Side-chain replacements in a nanobody designed against a bacterial PqqD family protein

An isoleucine on a strand of the target, a bacterial PqqD family protein, lies amid the site covered by this 125-residue nanobody (VHH). The site extends over neighboring strands and onto a helical surface. All structures here are modelled, and every statement about binding comes from a calculation on the modelled interface, not from a measurement.

Target sequence, possibly one domain of the protein: MLYERAEHLQLRKAGEEMLVHDLANEKIHVLNQTAGDLLEHCSRRTPEELASFLRARYEVNGQDIDRDVREILERFVENGLVNEVPIS

Starting nanobody sequence: QVQLVESGGGLVQTGGSLRLSCAASGRTSSIEAMGWFRQAPGKEREFVSSIVLKYGVPFYANSVKGRFTISRDNAKNTVYLQMNSLKAEDTAVYYCAAYGRTDGTDYFTLTIAYWGQGTQVTVSS

Structure prediction before any mutation:
């Protein structure tokens, strides 16, 4: 599955947080730095590509980053922040 | 609870300006963002602008960017909407909204918990 940001979001960084205005659902989401960077990088990416991005950016020592990425993406889909797009 | 009181609406000519105010009272510590919505007759209520109170970070609908400015005065629990270059299509009842925090993990969401009664803005030629 590819992951792509939903269309009706406005993103603003504030300190170490990412503020996400969801116009379609009248919500403002408050993401920590890691989740915010992940959301910004969701431009038709696979979970594996997103995990590689985080490893490069934060020098992660090979913990369960792939599991963490998939859990964050699941929450993004649940809250309408990203859409799942089939690869084929 | 929280009470929201809008003021500053009225009748103005095209190209004119108005400044709306929304004062929050009651248990205001639960409010983390405030904003403005509007509803014209026969239309659905639409987002105009919001501001995250902690950071002073604003958001705007595309239709009002460059003409409207939202600001806050945290000491007074008040937000303002400066509306410039007003057009006929800006005619509506303007509602103040206050966003509260929902329960969640390290990733949390602000949702509208309170609405004001609204103030009429009418733009005539």

Numbering is sequential along each chain and follows no antibody scheme. In the starting design, nanobody V52, Y99 and L110 pack against that isoleucine, target I28. CDR3 runs alongside the same strand, with backbone hydrogen bonds from F108 to target V30 and from L110 to I28, while CDR2 covers target Q10, R12, L19 and H21. Each variant carries one replacement in the nanobody and is compared with the parent sequence, meaning the best design up to that point.

T102V, in CDR3, is predicted to improve binding. Neither threonine nor valine makes a steady contact with the target, so the contacts do not explain the gain. Exchanging a hydroxyl for a methyl might influence how the loop sits. This variant becomes the parent sequence.

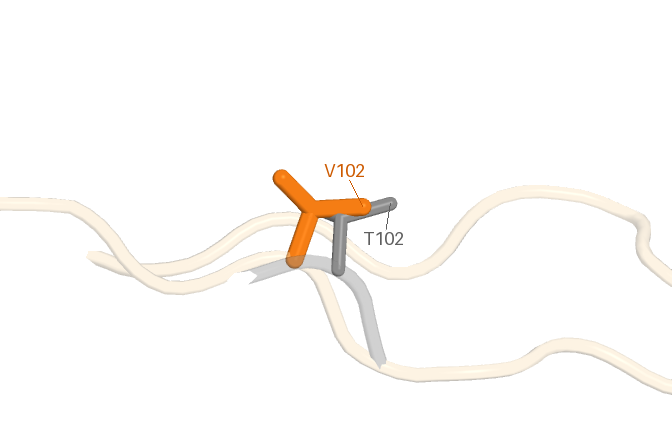
T102V, with no target residue near enough to draw; close-ups show the old side chain in gray, the new in orange and target residues in blue. The close-ups each come from a single predicted structure, whose polar contacts are dashed; the discussion ignores those that don't recur across predictions.

F108V, in CDR3, leaves predicted binding about the same. Valine keeps the backbone hydrogen bond to target V30 but lacks the ring's packing against it. Nearby, nanobody T105 loses its hydrogen bond to target R75, and nanobody D106 gives up its bonds to target N32 while coming to rest against R75. The ring appears dispensable, and the parent sequence stays.

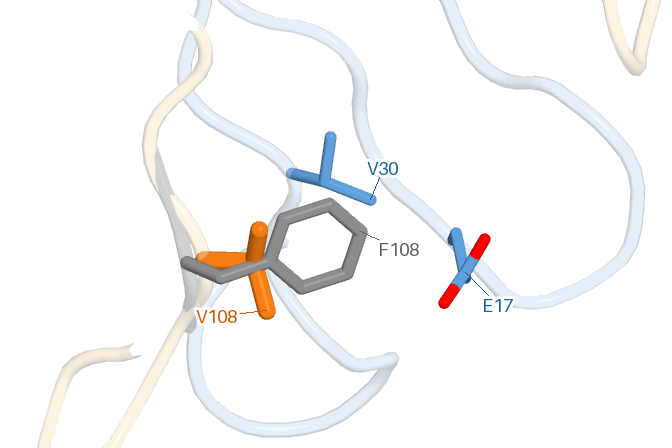
F108V with target E17 and V30.

V57R, in CDR2, is disfavored by the calculation. Arginine lies against target R12 and L19 as valine does, but brings a positive charge close to that of R12. Repulsion is a likely cause, although the backbone pairing of nanobody D106 with target N32 also disappears.

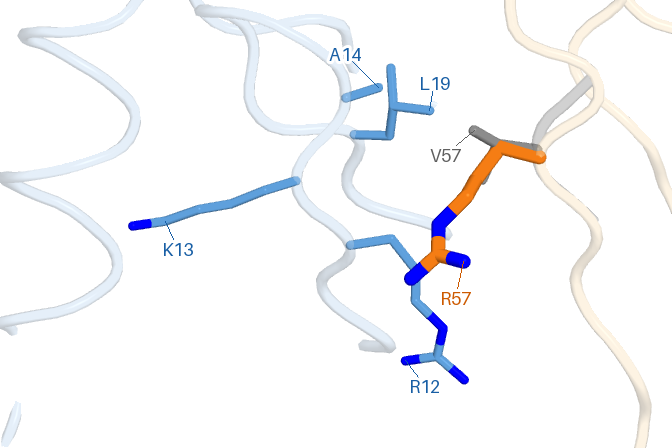
V57R with target R12, K13, A14 and L19.

T105R, in CDR3, has little effect on predicted binding and is not kept. Threonine hydrogen-bonds to target R75 and packs against it. Arginine retains the packing and forms a salt bridge with target E71, but sits near the like charge of R75. Attraction and repulsion may roughly cancel.

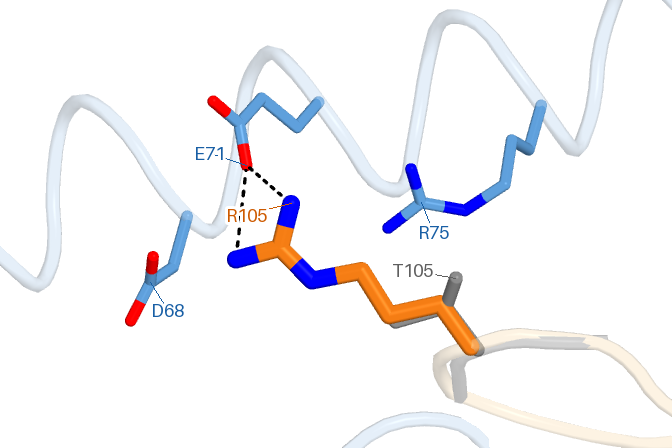
T105R with target D68, E71 and R75.

For F59W, in CDR2, the calculation shows no clear preference. Tryptophan covers target Q10, R12, L19 and H21, like phenylalanine, and also reaches I28. Hydrogen bonds are lost from the nanobody Y60 backbone to target Q10 and from nanobody T105 to target R75, perhaps offsetting the wider coverage. F59 remains.

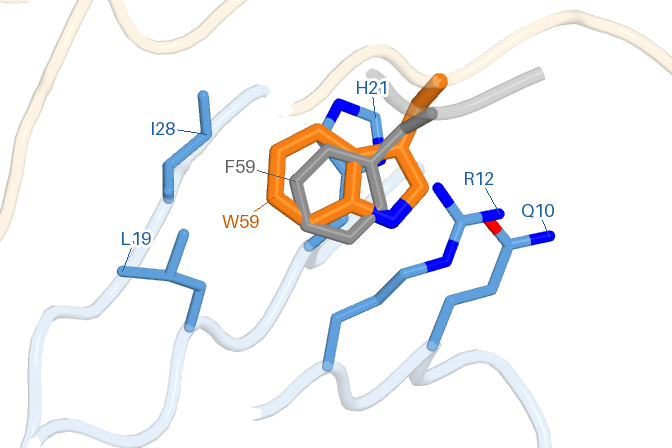
F59W with target Q10, R12, L19, H21 and I28.

F108L is predicted to impair binding. Like valine, leucine preserves the backbone bond to target V30 without packing on it. Nanobody D106 loses its backbone pairing with target N32 and its contact with I72, and nanobody Y107 no longer bonds to the backbone of target R75. Since valine also forfeits the V30 packing, the penalty more plausibly comes from disturbance of the adjoining loop.

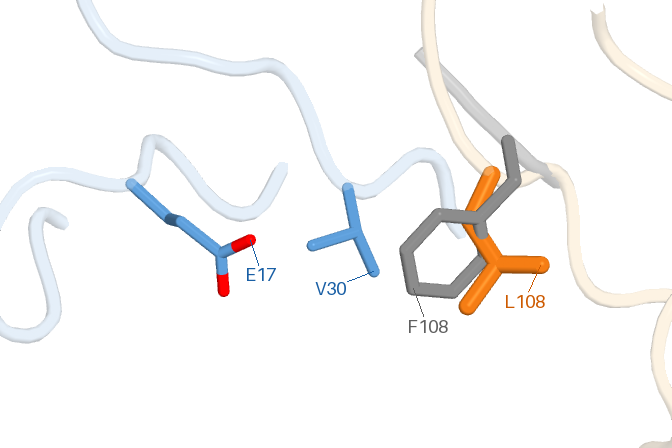
F108L with target E17 and V30.

The calculation disfavors F59Y. With the added hydroxyl, the ring still meets target Q10, R12 and H21 but no longer L19. Nanobody S50 gains a hydrogen bond to target H21, and T105 loses its bond to target R75. Phenylalanine and tryptophan both reach L19, which suggests that this nonpolar contact matters.

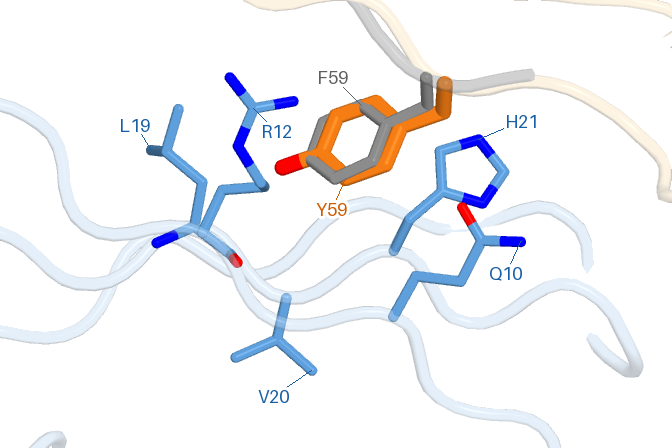
F59Y with target Q10, R12, L19, V20 and H21.

With T105A, predicted binding is essentially unchanged. Alanine still touches target R75 but cannot offer threonine's hydrogen bond. Together with T105R, this suggests that the bond is worth little, as is common where water can compete. The parent sequence keeps T105.

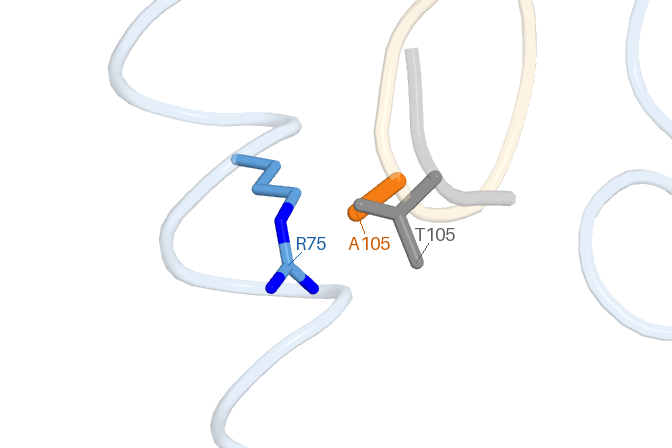
T105A with target R75.

D106M, in CDR3, is neither favored nor disfavored. Methionine packs on target I72 as aspartate does, but the backbone bonds to target N32 vanish, along with the bond from nanobody Y107 to the target R75 backbone. These bonds may be minor, or a nonpolar side chain beside I72 may compensate. The replacement is not adopted.

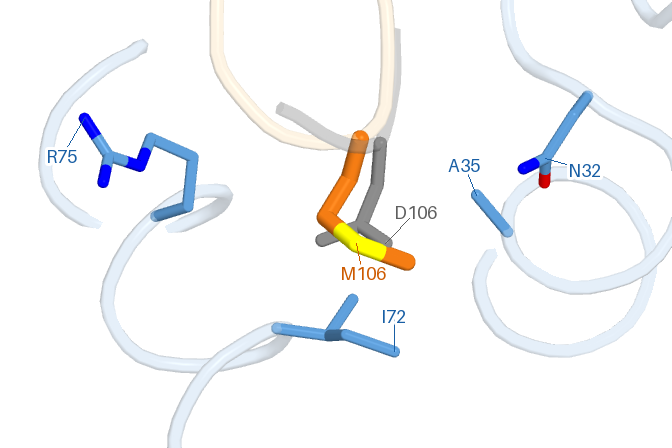
D106M with target N32, A35, I72 and R75.

F108I makes no appreciable difference to predicted binding, so F108 stays. The backbone bond to target V30 persists without side-chain packing, while the hydrogen bonds from nanobody T105 to target R75 and from D106 to target N32 are lost. Isoleucine and valine are both beta-branched and suit an extended backbone, which may be why they are tolerated where leucine is not.

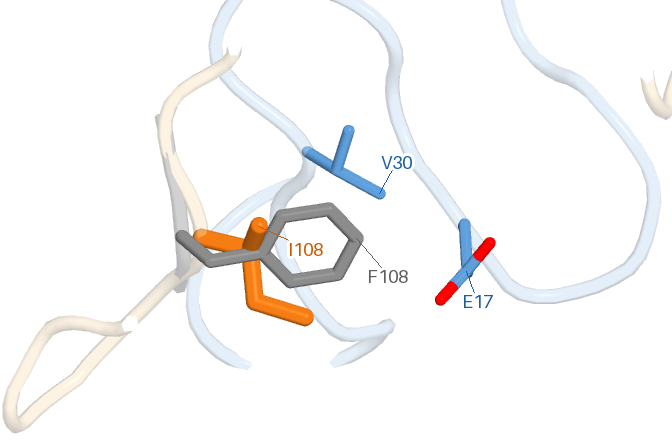
F108I with target E17 and V30.

G104R, in CDR3, is predicted to diminish binding. Glycine has no steady target contact, whereas arginine places a positive charge near target K27. Nanobody T105 loses its bond to target R75, and D106 loses both its backbone pairing with target N32 and its packing on I72. Repulsion, the loss of glycine's conformational freedom, or both could be responsible.

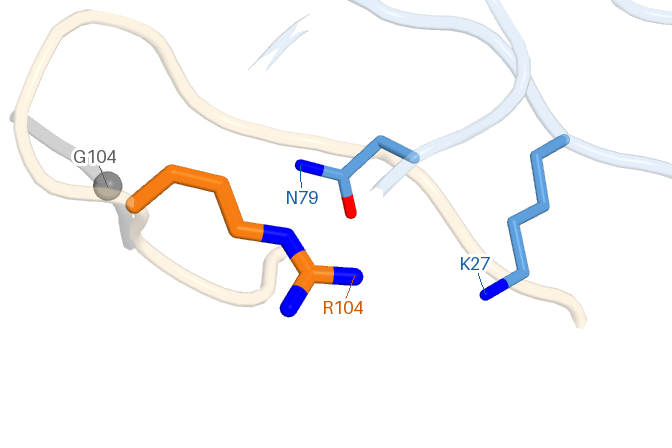
G104R with target K27 and N79.

Y99I, near the start of CDR3, is strongly disfavored by the calculation. Tyrosine packs against target I28, but with isoleucine the nanobody cannot be placed reliably on the target, so no new contacts can be described. The aromatic ring may both cover I28 and support the shape of CDR3.

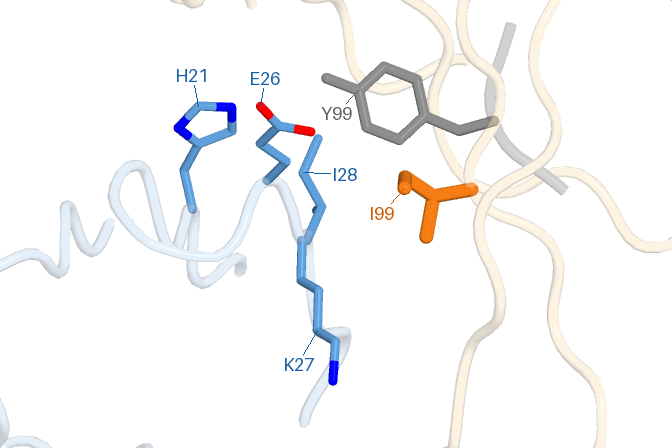
Y99I with target H21, E26, K27 and I28.

V52F, in CDR2, is predicted to impair binding. Valine rests on target L19 and I28, whereas phenylalanine trades I28 for V30. Nanobody Y55 loses its hydrogen bond to target E17 and its packing on L19. The bond from nanobody T105 to target R75 also goes, and one forms from S50 to target H21. The ring seems too large for this space.

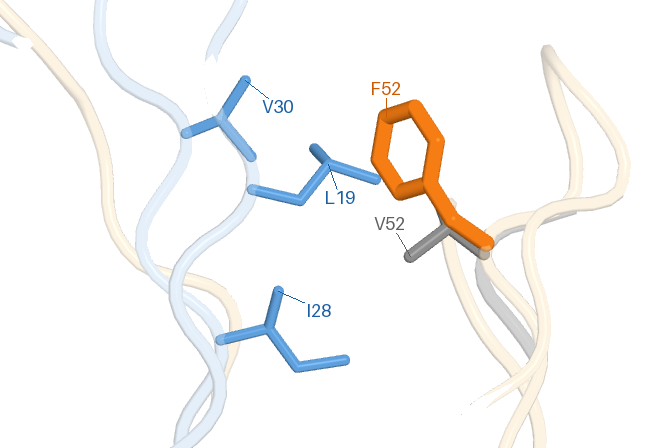
V52F with target L19, I28 and V30.

V57I gives about the same predicted binding as the parent sequence and is set aside. Isoleucine keeps valine's contacts with target R12 and L19 and extends to A14, while nanobody T105 loses its bond to target R75. Read alongside V57R, this suggests room for a little more bulk, provided it carries no positive charge.

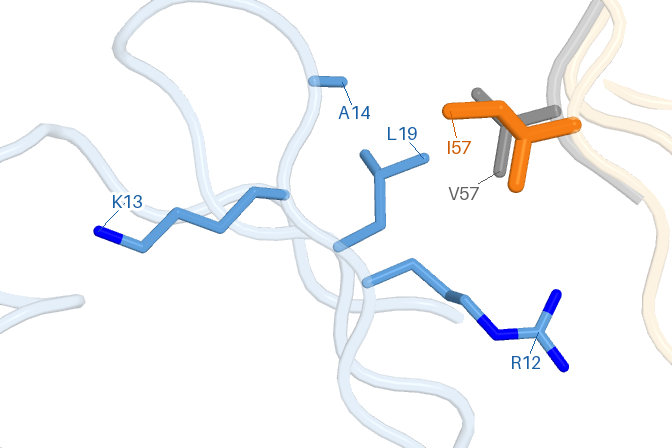
V57I with target R12, K13, A14 and L19.

Y107F, in CDR3, is predicted to boost binding. In the parent sequence, tyrosine packs on target H29, L31, F76 and L81 and hydrogen-bonds to N79 and the backbone of R75. Phenylalanine keeps that packing and lies against R75 and N79 instead of bonding to them; the bond from nanobody T105 to R75 is also lost. The pocket is largely nonpolar, so the hydroxyl's bonds may not repay the cost of removing it from water. This variant becomes the parent sequence.

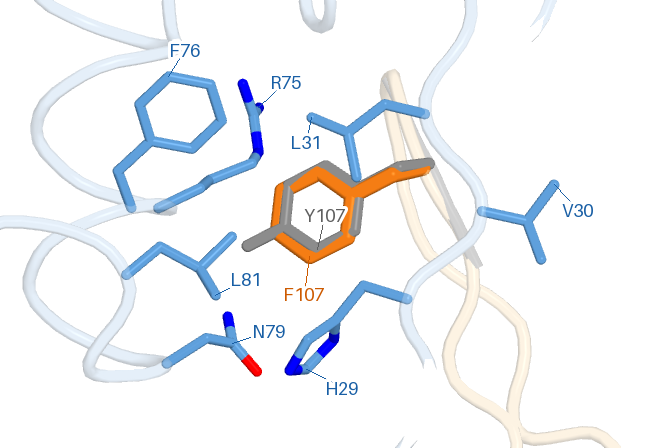
Y107F with target H29, V30, L31, R75, F76, N79 and L81.

A33M, in CDR1, is predicted to diminish binding sharply. Alanine only grazes target I28, and methionine packs against it. However, nanobody V52 and Y99 both lose their contact with I28, and Y55 loses target L19. The longer side chain probably crowds out neighbors that already fit well, and A33 is retained.

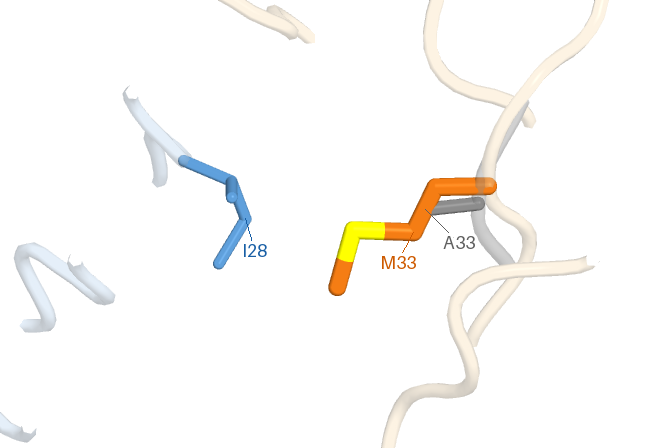
A33M with target I28.

The best design overall is T102V/Y107F. It is strongly favored over the starting design by the calculation, and its interface is predicted with confidence.

Final nanobody sequence: QVQLVESGGGLVQTGGSLRLSCAASGRTSSIEAMGWFRQAPGKEREFVSSIVLKYGVPFYANSVKGRFTISRDNAKNTVYLQMNSLKAEDTAVYYCAAYGRVDGTDFFTLTIAYWGQGTQVTVSS

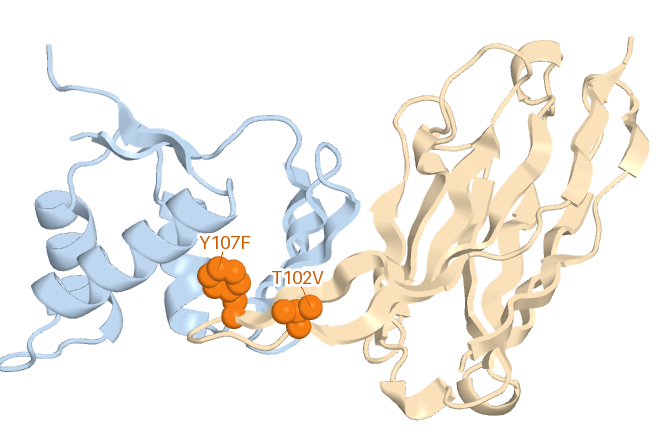
The final complex, with the target in pale blue, the nanobody in pale orange and the side chains of V102 and F107 as orange spheres.

The predictions favor a binder that pairs its backbone with the target strand at I28 and V30, here through L110 and F108, and surrounds I28 with closely fitted side chains. In this nanobody, that means tyrosine at 99, a compact valine at 52 and a small alanine at 33. They favor phenylalanine at 107 for the pocket formed by target H29, L31, F76 and L81. Over target R12 and L19, they favor phenylalanine or tryptophan at 59 and valine or isoleucine at 57. Valine is preferred to threonine at 102, for reasons that remain unclear.

Nanobody positions 105 and 106 tolerate the replacements tried, and 108 accepts phenylalanine, valine or isoleucine but is disfavored as leucine. The calculations argue against added bulk at 33 or 52, loss of the ring at 99, a ring hydroxyl at 59 or 107, and arginine at 57 or 104, where it approaches target R12 or K27.